A nanobody against a SiaC family regulatory phosphoprotein domain

This site poses a problem of mixed chemistry. Its strands and loops set hydrophobic side chains beside polar groups and charges of both signs, so a binder must cover nonpolar surface without stranding groups that need water or a partner. The target is a SiaC family regulatory phosphoprotein domain-containing protein from Eubacteriales, possibly a single domain of it, and the binder is a 122-residue nanobody. All structures and outcomes here are computed predictions, and none is a measurement.

Target sequence: MDIQFRYEKSERYSDDRIEVYANKANIGTLSTMAVAPDQLCWSPDTMTYNVKFQFRNEETFMAVVEELKRYKNEHGYKYLTIWTYNEGYASKLDRDMLERAGFKNLPDEHPACMFLE

Starting nanobody: QVQLVESGGGSVQPGGSLRLSCVVSGYTFSDFYIGWFRQVPGKGLEWVSGIFVRVSYSYYADSVKGRFTISQDNAKNTVYLQMNSLKPEDTAMYYCAAIRPNYETGRFEQYWGKGTQVTVSS

Structure prediction before any mutation:
Amino acid sequence: MDIQFRYEKSERYSDDRIEVYANKANIGTLSTMAVAPDQLCWSPDTMTYNVKFQFRNEETFMAVVEELKRYKNEHGYKYLTIWTYNEGYASKLDRDMLERAGFKNLPDEHPACMFLE
Amino acid sequence: QVQLVESGGGSVQPGGSLRLSCVVSGYTFSDFYIGWFRQVPGKGLEWVSGIFVRVSYSYYADSVKGRFTISQDNAKNTVYLQMNSLKPEDTAMYYCAAIRPNYETGRFEQYWGKGTQVTVSS
Repeated sequence: MDIQFRYEKSERYSDDRIEVYANKANIGTLSTMAVAPDQLCWSPDTMTYNVKFQFRNEETFMAVVEELKRYKNEHGYKYLTIWTYNEGYASKLDRDMLERAGFKNLPDEHPACMFLE
Repeated sequence: QVQLVESGGGSVQPGGSLRLSCVVSGYTFSDFYIGWFRQVPGKGLEWVSGIFVRVSYSYYADSVKGRFTISQDNAKNTVYLQMNSLKPEDTAMYYCAAIRPNYETGRFEQYWGKGTQVTVSS
């Protein structure tokens, strides 16, 4: 499956909006925002990761993470940080998937906030 | 509508201390990242410190580490910036900003206060 990304070109919004395509068909969007000069932030358990249900799988998620890593490095961010709104966001599948994608717990091992260098 | 009100600015001599407050209203306080930014006239905004309110995780620009402490009081919907060992180069207008994901639009929304002046001079 070929996952492709198209960035919204707009000076109207302060976040980055990204259209996601699978085999040339639009499957949804995601948004990220810089919260500090070296930290690009994403909340994948919210509508800032909004792809069609049949594409909410590990293959799509890994493709998104690889693209966000490319984007953060191109723009000089040191960290891609995720935060979650579910304080008990420790689902074994979701946590295992995040760890396989390269995300690490913050120094205090708080489950709701992870980072990737 | 979300509103942010900063307070606690003023004039102080080098080595002094001030505590800034950012009171947030109009939405669930715990859903925000709150950042402190500062601006010297003729220069761009500089990020100072930020806090993810839901998890109480905070971090700092290198230029203020060890001197500034960000904290929160959830009962008062308030974020504080304790500024110690102030230097003339800390003189600036200080703004708080609030950032949250919008559930319906899938975008991050950003809100700003009007700022509070900090002046460090002898």

Numbering runs sequentially along each chain, without an antibody scheme. Each step mutates the current lead, initially the starting nanobody, and is compared with it.

Step 1 changes R to K at position 107 in CDR3, for a large predicted loss. The arginine forms salt bridges with target E8 and D15 and lies against Y13, D15 and R17, despite sharing a charge with R17. Lysine retains only the contact with R17, and new interactions elsewhere do not compensate. Positive charge alone seems insufficient, perhaps because bridging the acids takes the reach and broad hydrogen-bonding edge of a guanidinium group.

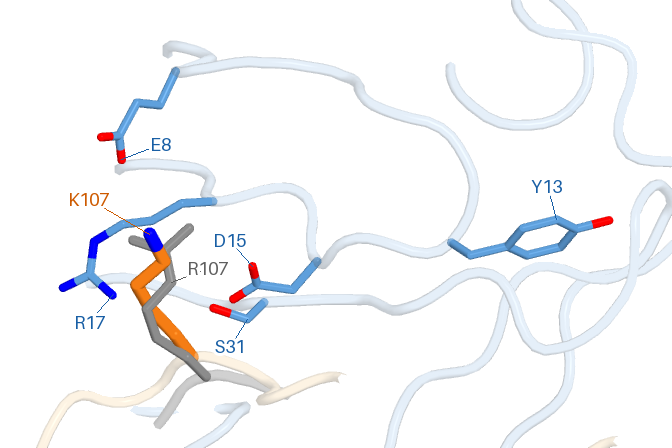
R to K at binder position 107 near target E8, Y13, D15 and R17, with the old side chain gray, the new one orange and target residues blue. Each close-up shows one of several predicted models, with close polar atoms joined by dashes; the text goes by what most predictions agree on, which may be fewer bonds.

Step 2, F to N at position 108 in CDR3, is predicted to be strongly deleterious. The phenylalanine nestles against target D15, S31, T32, M33, W42 and T48, and its backbone hydrogen-bonds to D15. With asparagine, the model finds no reliable placement for the nanobody. A small polar amide is probably a poor substitute for a ring that covers so much surface.

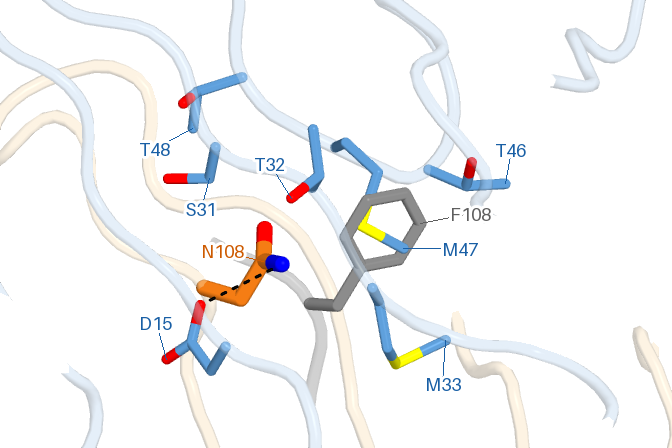
F to N at position 108, with target D15, S31, M33 and T48.

In step 3, R to T at position 107 is expected to reduce affinity sharply. Threonine only grazes target R12 and T48, and the salt bridges to E8 and D15 disappear. The backbones of binder T105 and G106 also lose their hydrogen bonds to target R17, suggesting that the arginine helps hold this stretch of CDR3 in place.

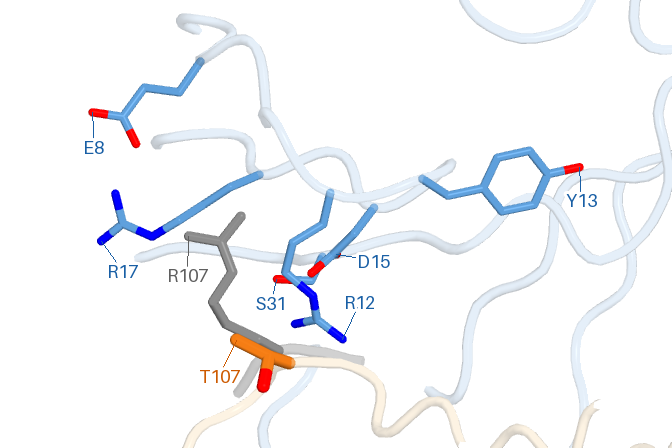
R to T at position 107, with target E8, R12, D15 and R17.

Step 4 changes Y to R at position 33 in CDR1, which the calculation heavily disfavors. The tyrosine rests on target V35 and W83 and hydrogen-bonds to the V35 backbone. The arginine variant has no dependable binding arrangement, plausibly because a long, positive side chain is hard to accommodate against this nonpolar patch.

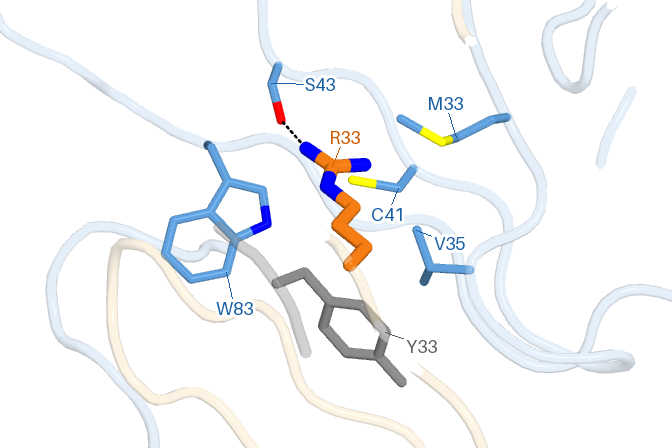
Y to R at position 33, with target V35, C41 and W83.

Step 5, F to L at position 108, brings a large predicted loss. The model cannot confidently dock this variant, so nothing can be identified as replacing the ring's contacts around target M33 and W42. Since leucine is hydrophobic, this result and the asparagine one together suggest a need for the size or flat shape of phenylalanine.

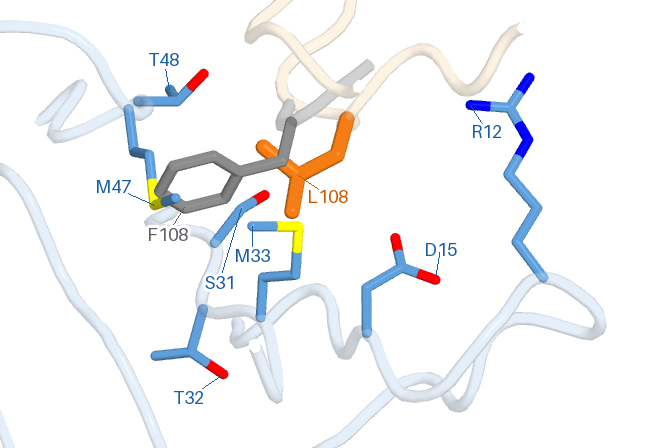
F to L at position 108, with target S31, T32, M33 and T48.

Step 6 combines G to Y at position 106 with R to Y at position 107, and is predicted to be deleterious. Binder Y106 keeps the backbone hydrogen bond to target S31 but trades the one to R17 for packing against it. Y107 leans on target R12 and forms no salt bridges. Losing those bridges is a likely cost, although the two mutations cannot be separated.

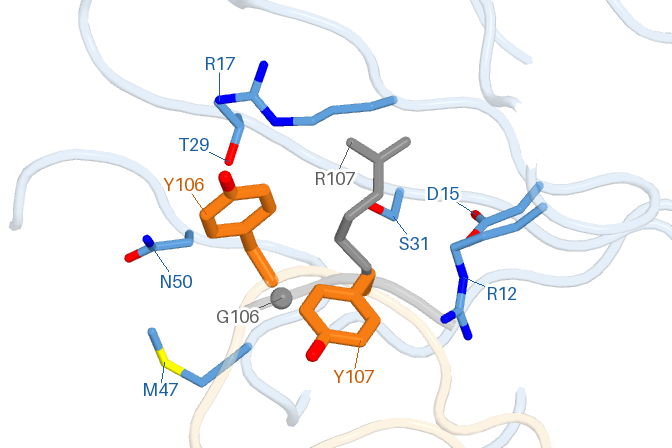
G to Y at position 106 and R to Y at position 107, with target R12, D15, R17 and S31.

Step 7 pairs F to R at position 52 in CDR2 with T to V at position 105 in CDR3, and is expected to reduce affinity greatly. In the current lead, F52 sits on target C41 and W83, while the T105 backbone hydrogen-bonds to target R17. The variant yields no trustworthy complex. Valine could in principle keep a backbone bond, making the charge at 52 the likelier cause, but this step does not isolate it.

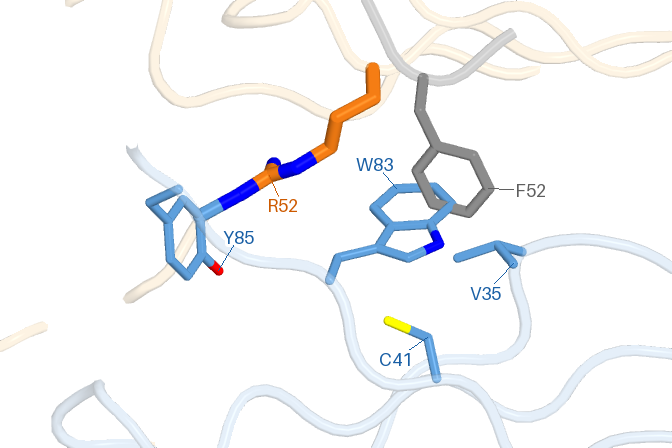
F to R at position 52, with target V35, C41, W83 and Y85.

Step 8, N to S at position 102 in CDR3, is predicted to be beneficial and becomes the current lead. Both side chains merely brush target M47. Elsewhere, binder P101 gains contact with target S43 and binder Q110 hydrogen-bonds to target S14, while the G106 bond to target R17 and the F108 contact with target W42 drop out. The loop may settle differently, but the contacts do not clearly explain the gain.

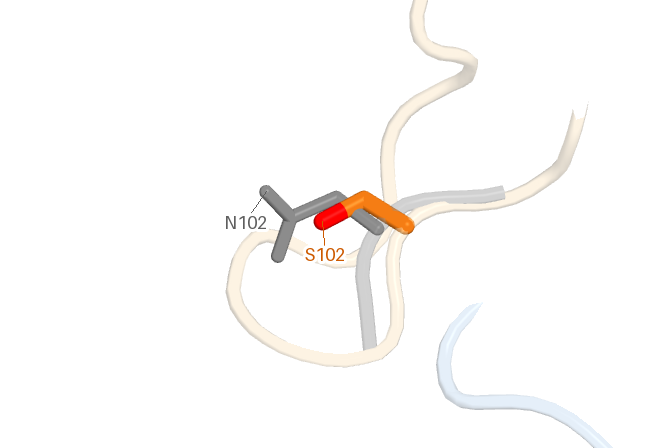
N to S at position 102, with no target residue close enough to be drawn.

Step 9 applies Y to R at position 33 to the new lead, for a large predicted loss. Here the tyrosine touches target V35 and hydrogen-bonds to its backbone. With arginine the binding mode is again unresolved, so the apparent mismatch persists with serine at 102.

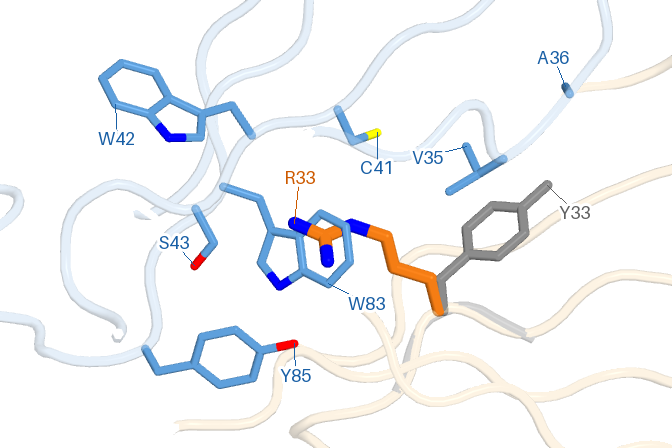
Y to R at position 33, laid onto the earlier design's pose, with target V35, C41 and W83.

Step 10, Y to F at position 33, is expected to enhance affinity and is carried forward. Removing the hydroxyl gives up the hydrogen bond to target V35, but the ring now contacts W83 as well as V35. Binder F108 also reaches target C41, while binder Y57 loses target P107. The hydrogen bond appears dispensable, and the ring may seat better without a polar tip to satisfy.

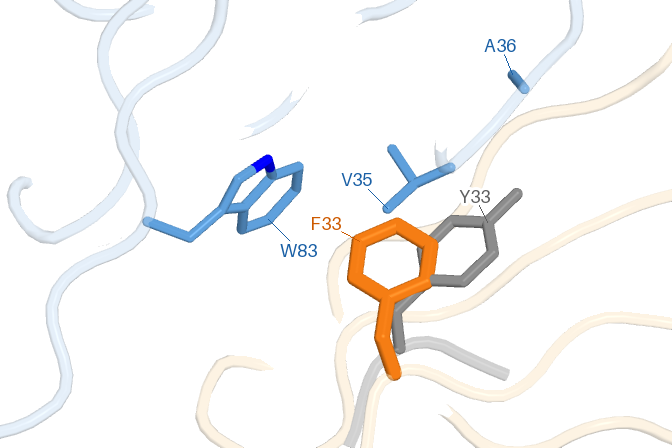
Y to F at position 33, with target V35, A36 and W83.

In step 11, T to D at position 105 together with R to Y at position 107 is disfavored by the calculation. Binder D105 loses the backbone hydrogen bond to target R17 and only skims Y13 and R17, forming no salt bridge. Y107 lies against those same residues but cannot replace the arginine's pairing with target E8 and D15. Either mutation could contribute.

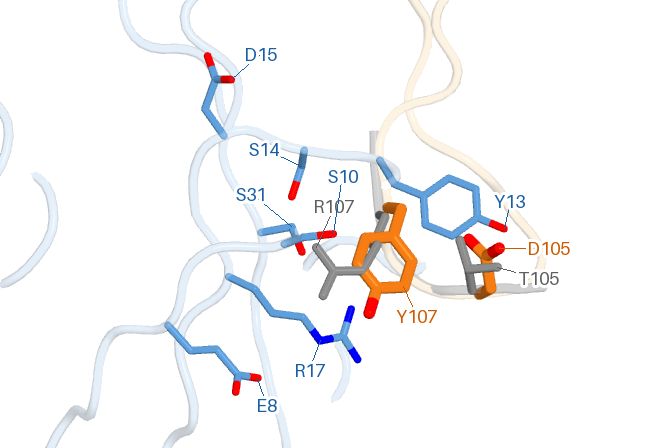
T to D at position 105 and R to Y at position 107, with target E8, Y13, D15 and R17.

Step 12 changes I to L at position 99 in CDR3, and the result is a predicted loss. Isoleucine contacts target M33, whereas leucine contacts both M33 and V35. The added contact does not account for the outcome. Isoleucine's branching next to the backbone may better suit the base of the loop.

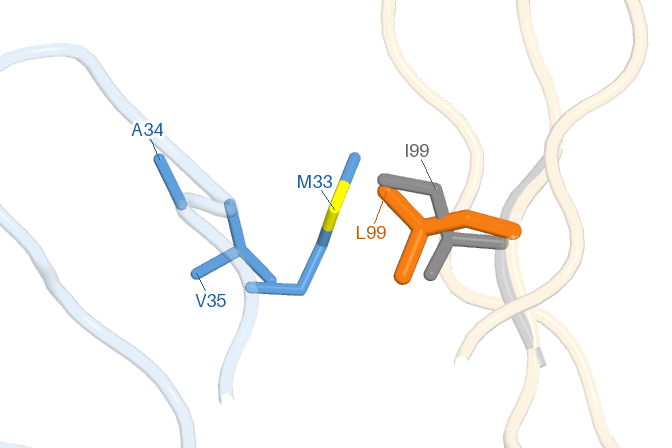
I to L at position 99, with target M33, A34 and V35.

Step 13, F to Y at position 32 with F to D at position 33, is predicted to be about neutral, and the current lead stays. Neither residue at 32 makes a lasting contact with the target. Aspartate at 33 keeps target W83 but loses V35, while binder F52 picks up target C113. The contacts leave this tolerance unexplained, but it shows that a ring at 33 is not essential, at least alongside Y32. Arginine's difficulty there may therefore lie in its length or the sign of its charge.

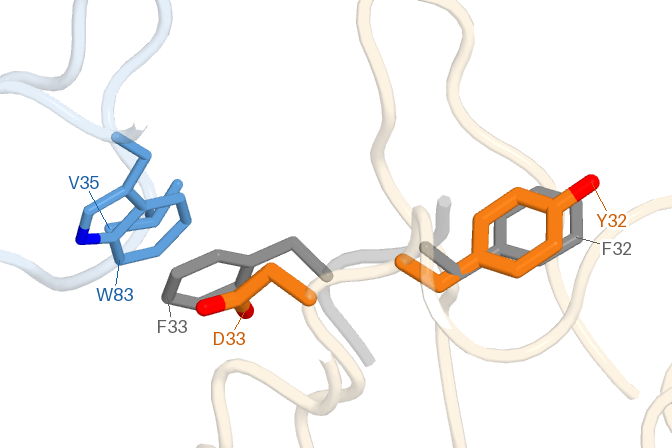
F to Y at position 32 and F to D at position 33, with target V35 and W83.

Step 14 makes R to T at position 107 in the current lead and is expected to reduce affinity. Threonine hydrogen-bonds to target R12, but the salt bridges to E8 and D15 are gone, as are the hydrogen bonds from binder F108 to target D15 and binder Q110 to target S14. Extra packing elsewhere does not seem to make up for them.

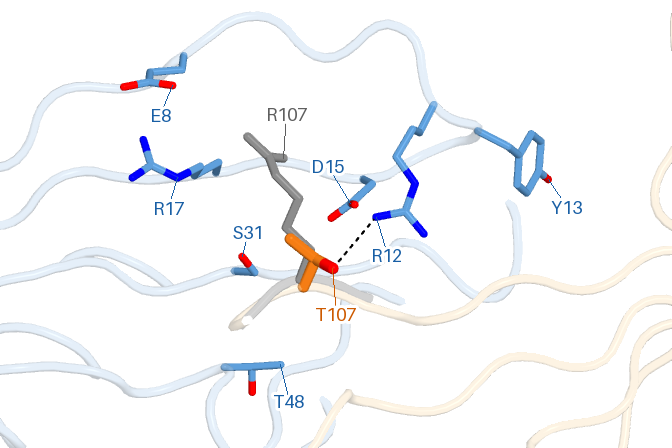
R to T at position 107, with target E8, R12, Y13 and D15.

Step 15 combines R to K at position 54 in CDR2 with Q to R at position 110 in CDR3, a predicted gain that becomes the current lead. Binder K54 stays against target Y85 but lacks the arginine's hydrogen bond to its backbone. R110 keeps contact with target M33 and exchanges the hydrogen bond to S14 for one to the A34 backbone, which its longer side chain may reach more easily. Binder F108 also shifts its backbone bond from target D15 to S31, replacing the G106 bond there. Neither mutation can be credited alone.

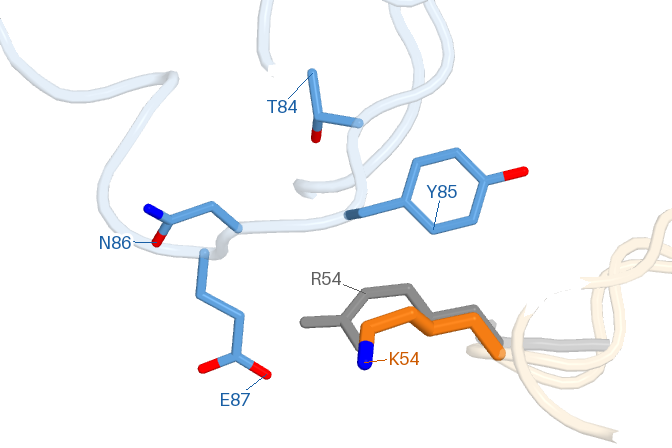
R to K at position 54, with target T84, Y85, N86 and E87.

Step 16, F to D at position 52, is strongly disfavored by the calculation. The phenylalanine now lies against target W83 and Y85, and with aspartate no convincing complex emerges. Along with step 7, this suggests that a charge of either sign is a poor replacement for a ring beside these aromatic residues.

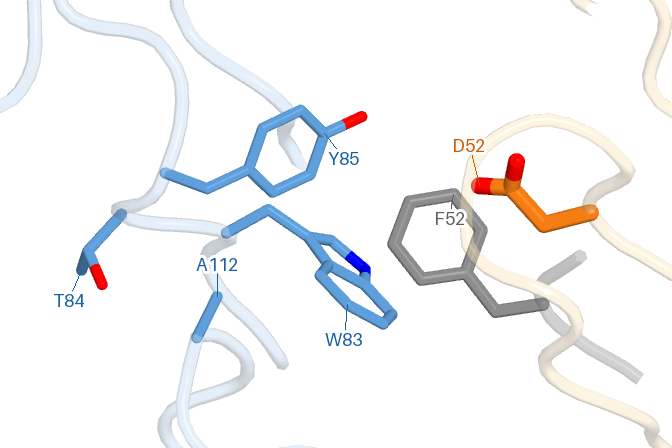
F to D at position 52, with target W83, T84, Y85 and A112.

The best design overall comes from step 15. It carries Y to F at position 33, R to K at position 54, N to S at position 102 and Q to R at position 110. Its interface is modelled with confidence, and it is predicted to bind far better than the starting nanobody.

Final nanobody: QVQLVESGGGSVQPGGSLRLSCVVSGYTFSDFFIGWFRQVPGKGLEWVSGIFVKVSYSYYADSVKGRFTISQDNAKNTVYLQMNSLKPEDTAMYYCAAIRPSYETGRFERYWGKGTQVTVSS

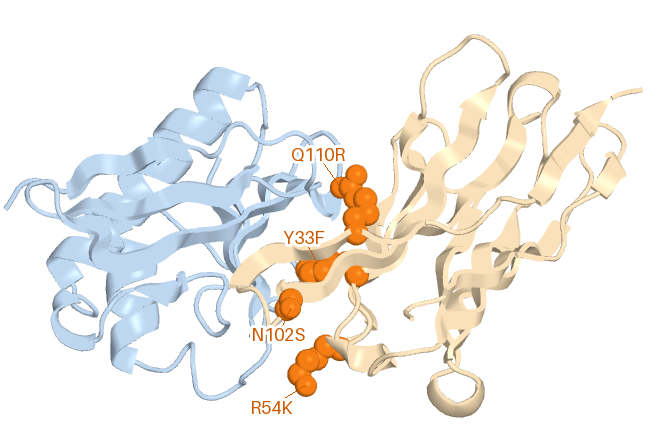
The whole final complex, with the target pale blue, the binder pale orange and the side chains that differ from the start as orange spheres.

The predictions favor a binder that keeps arginine at 107 to pair with target E8 and D15, phenylalanine at 108 against the surface around target M33 and W42, and phenylalanine at 52 against target W83 and Y85. At 33 they prefer phenylalanine to tyrosine for the patch at target V35 and W83, although aspartate is tolerated together with Y32. They also favor isoleucine at 99 beside target M33, serine at 102, and K54 with R110 as a pair. They argue against lysine or threonine at 107, asparagine or leucine at 108, arginine at 33, aspartate at 52 and leucine at 99. Tyrosine at 107 and arginine at 52 also look unfavorable, though each appears only alongside another mutation.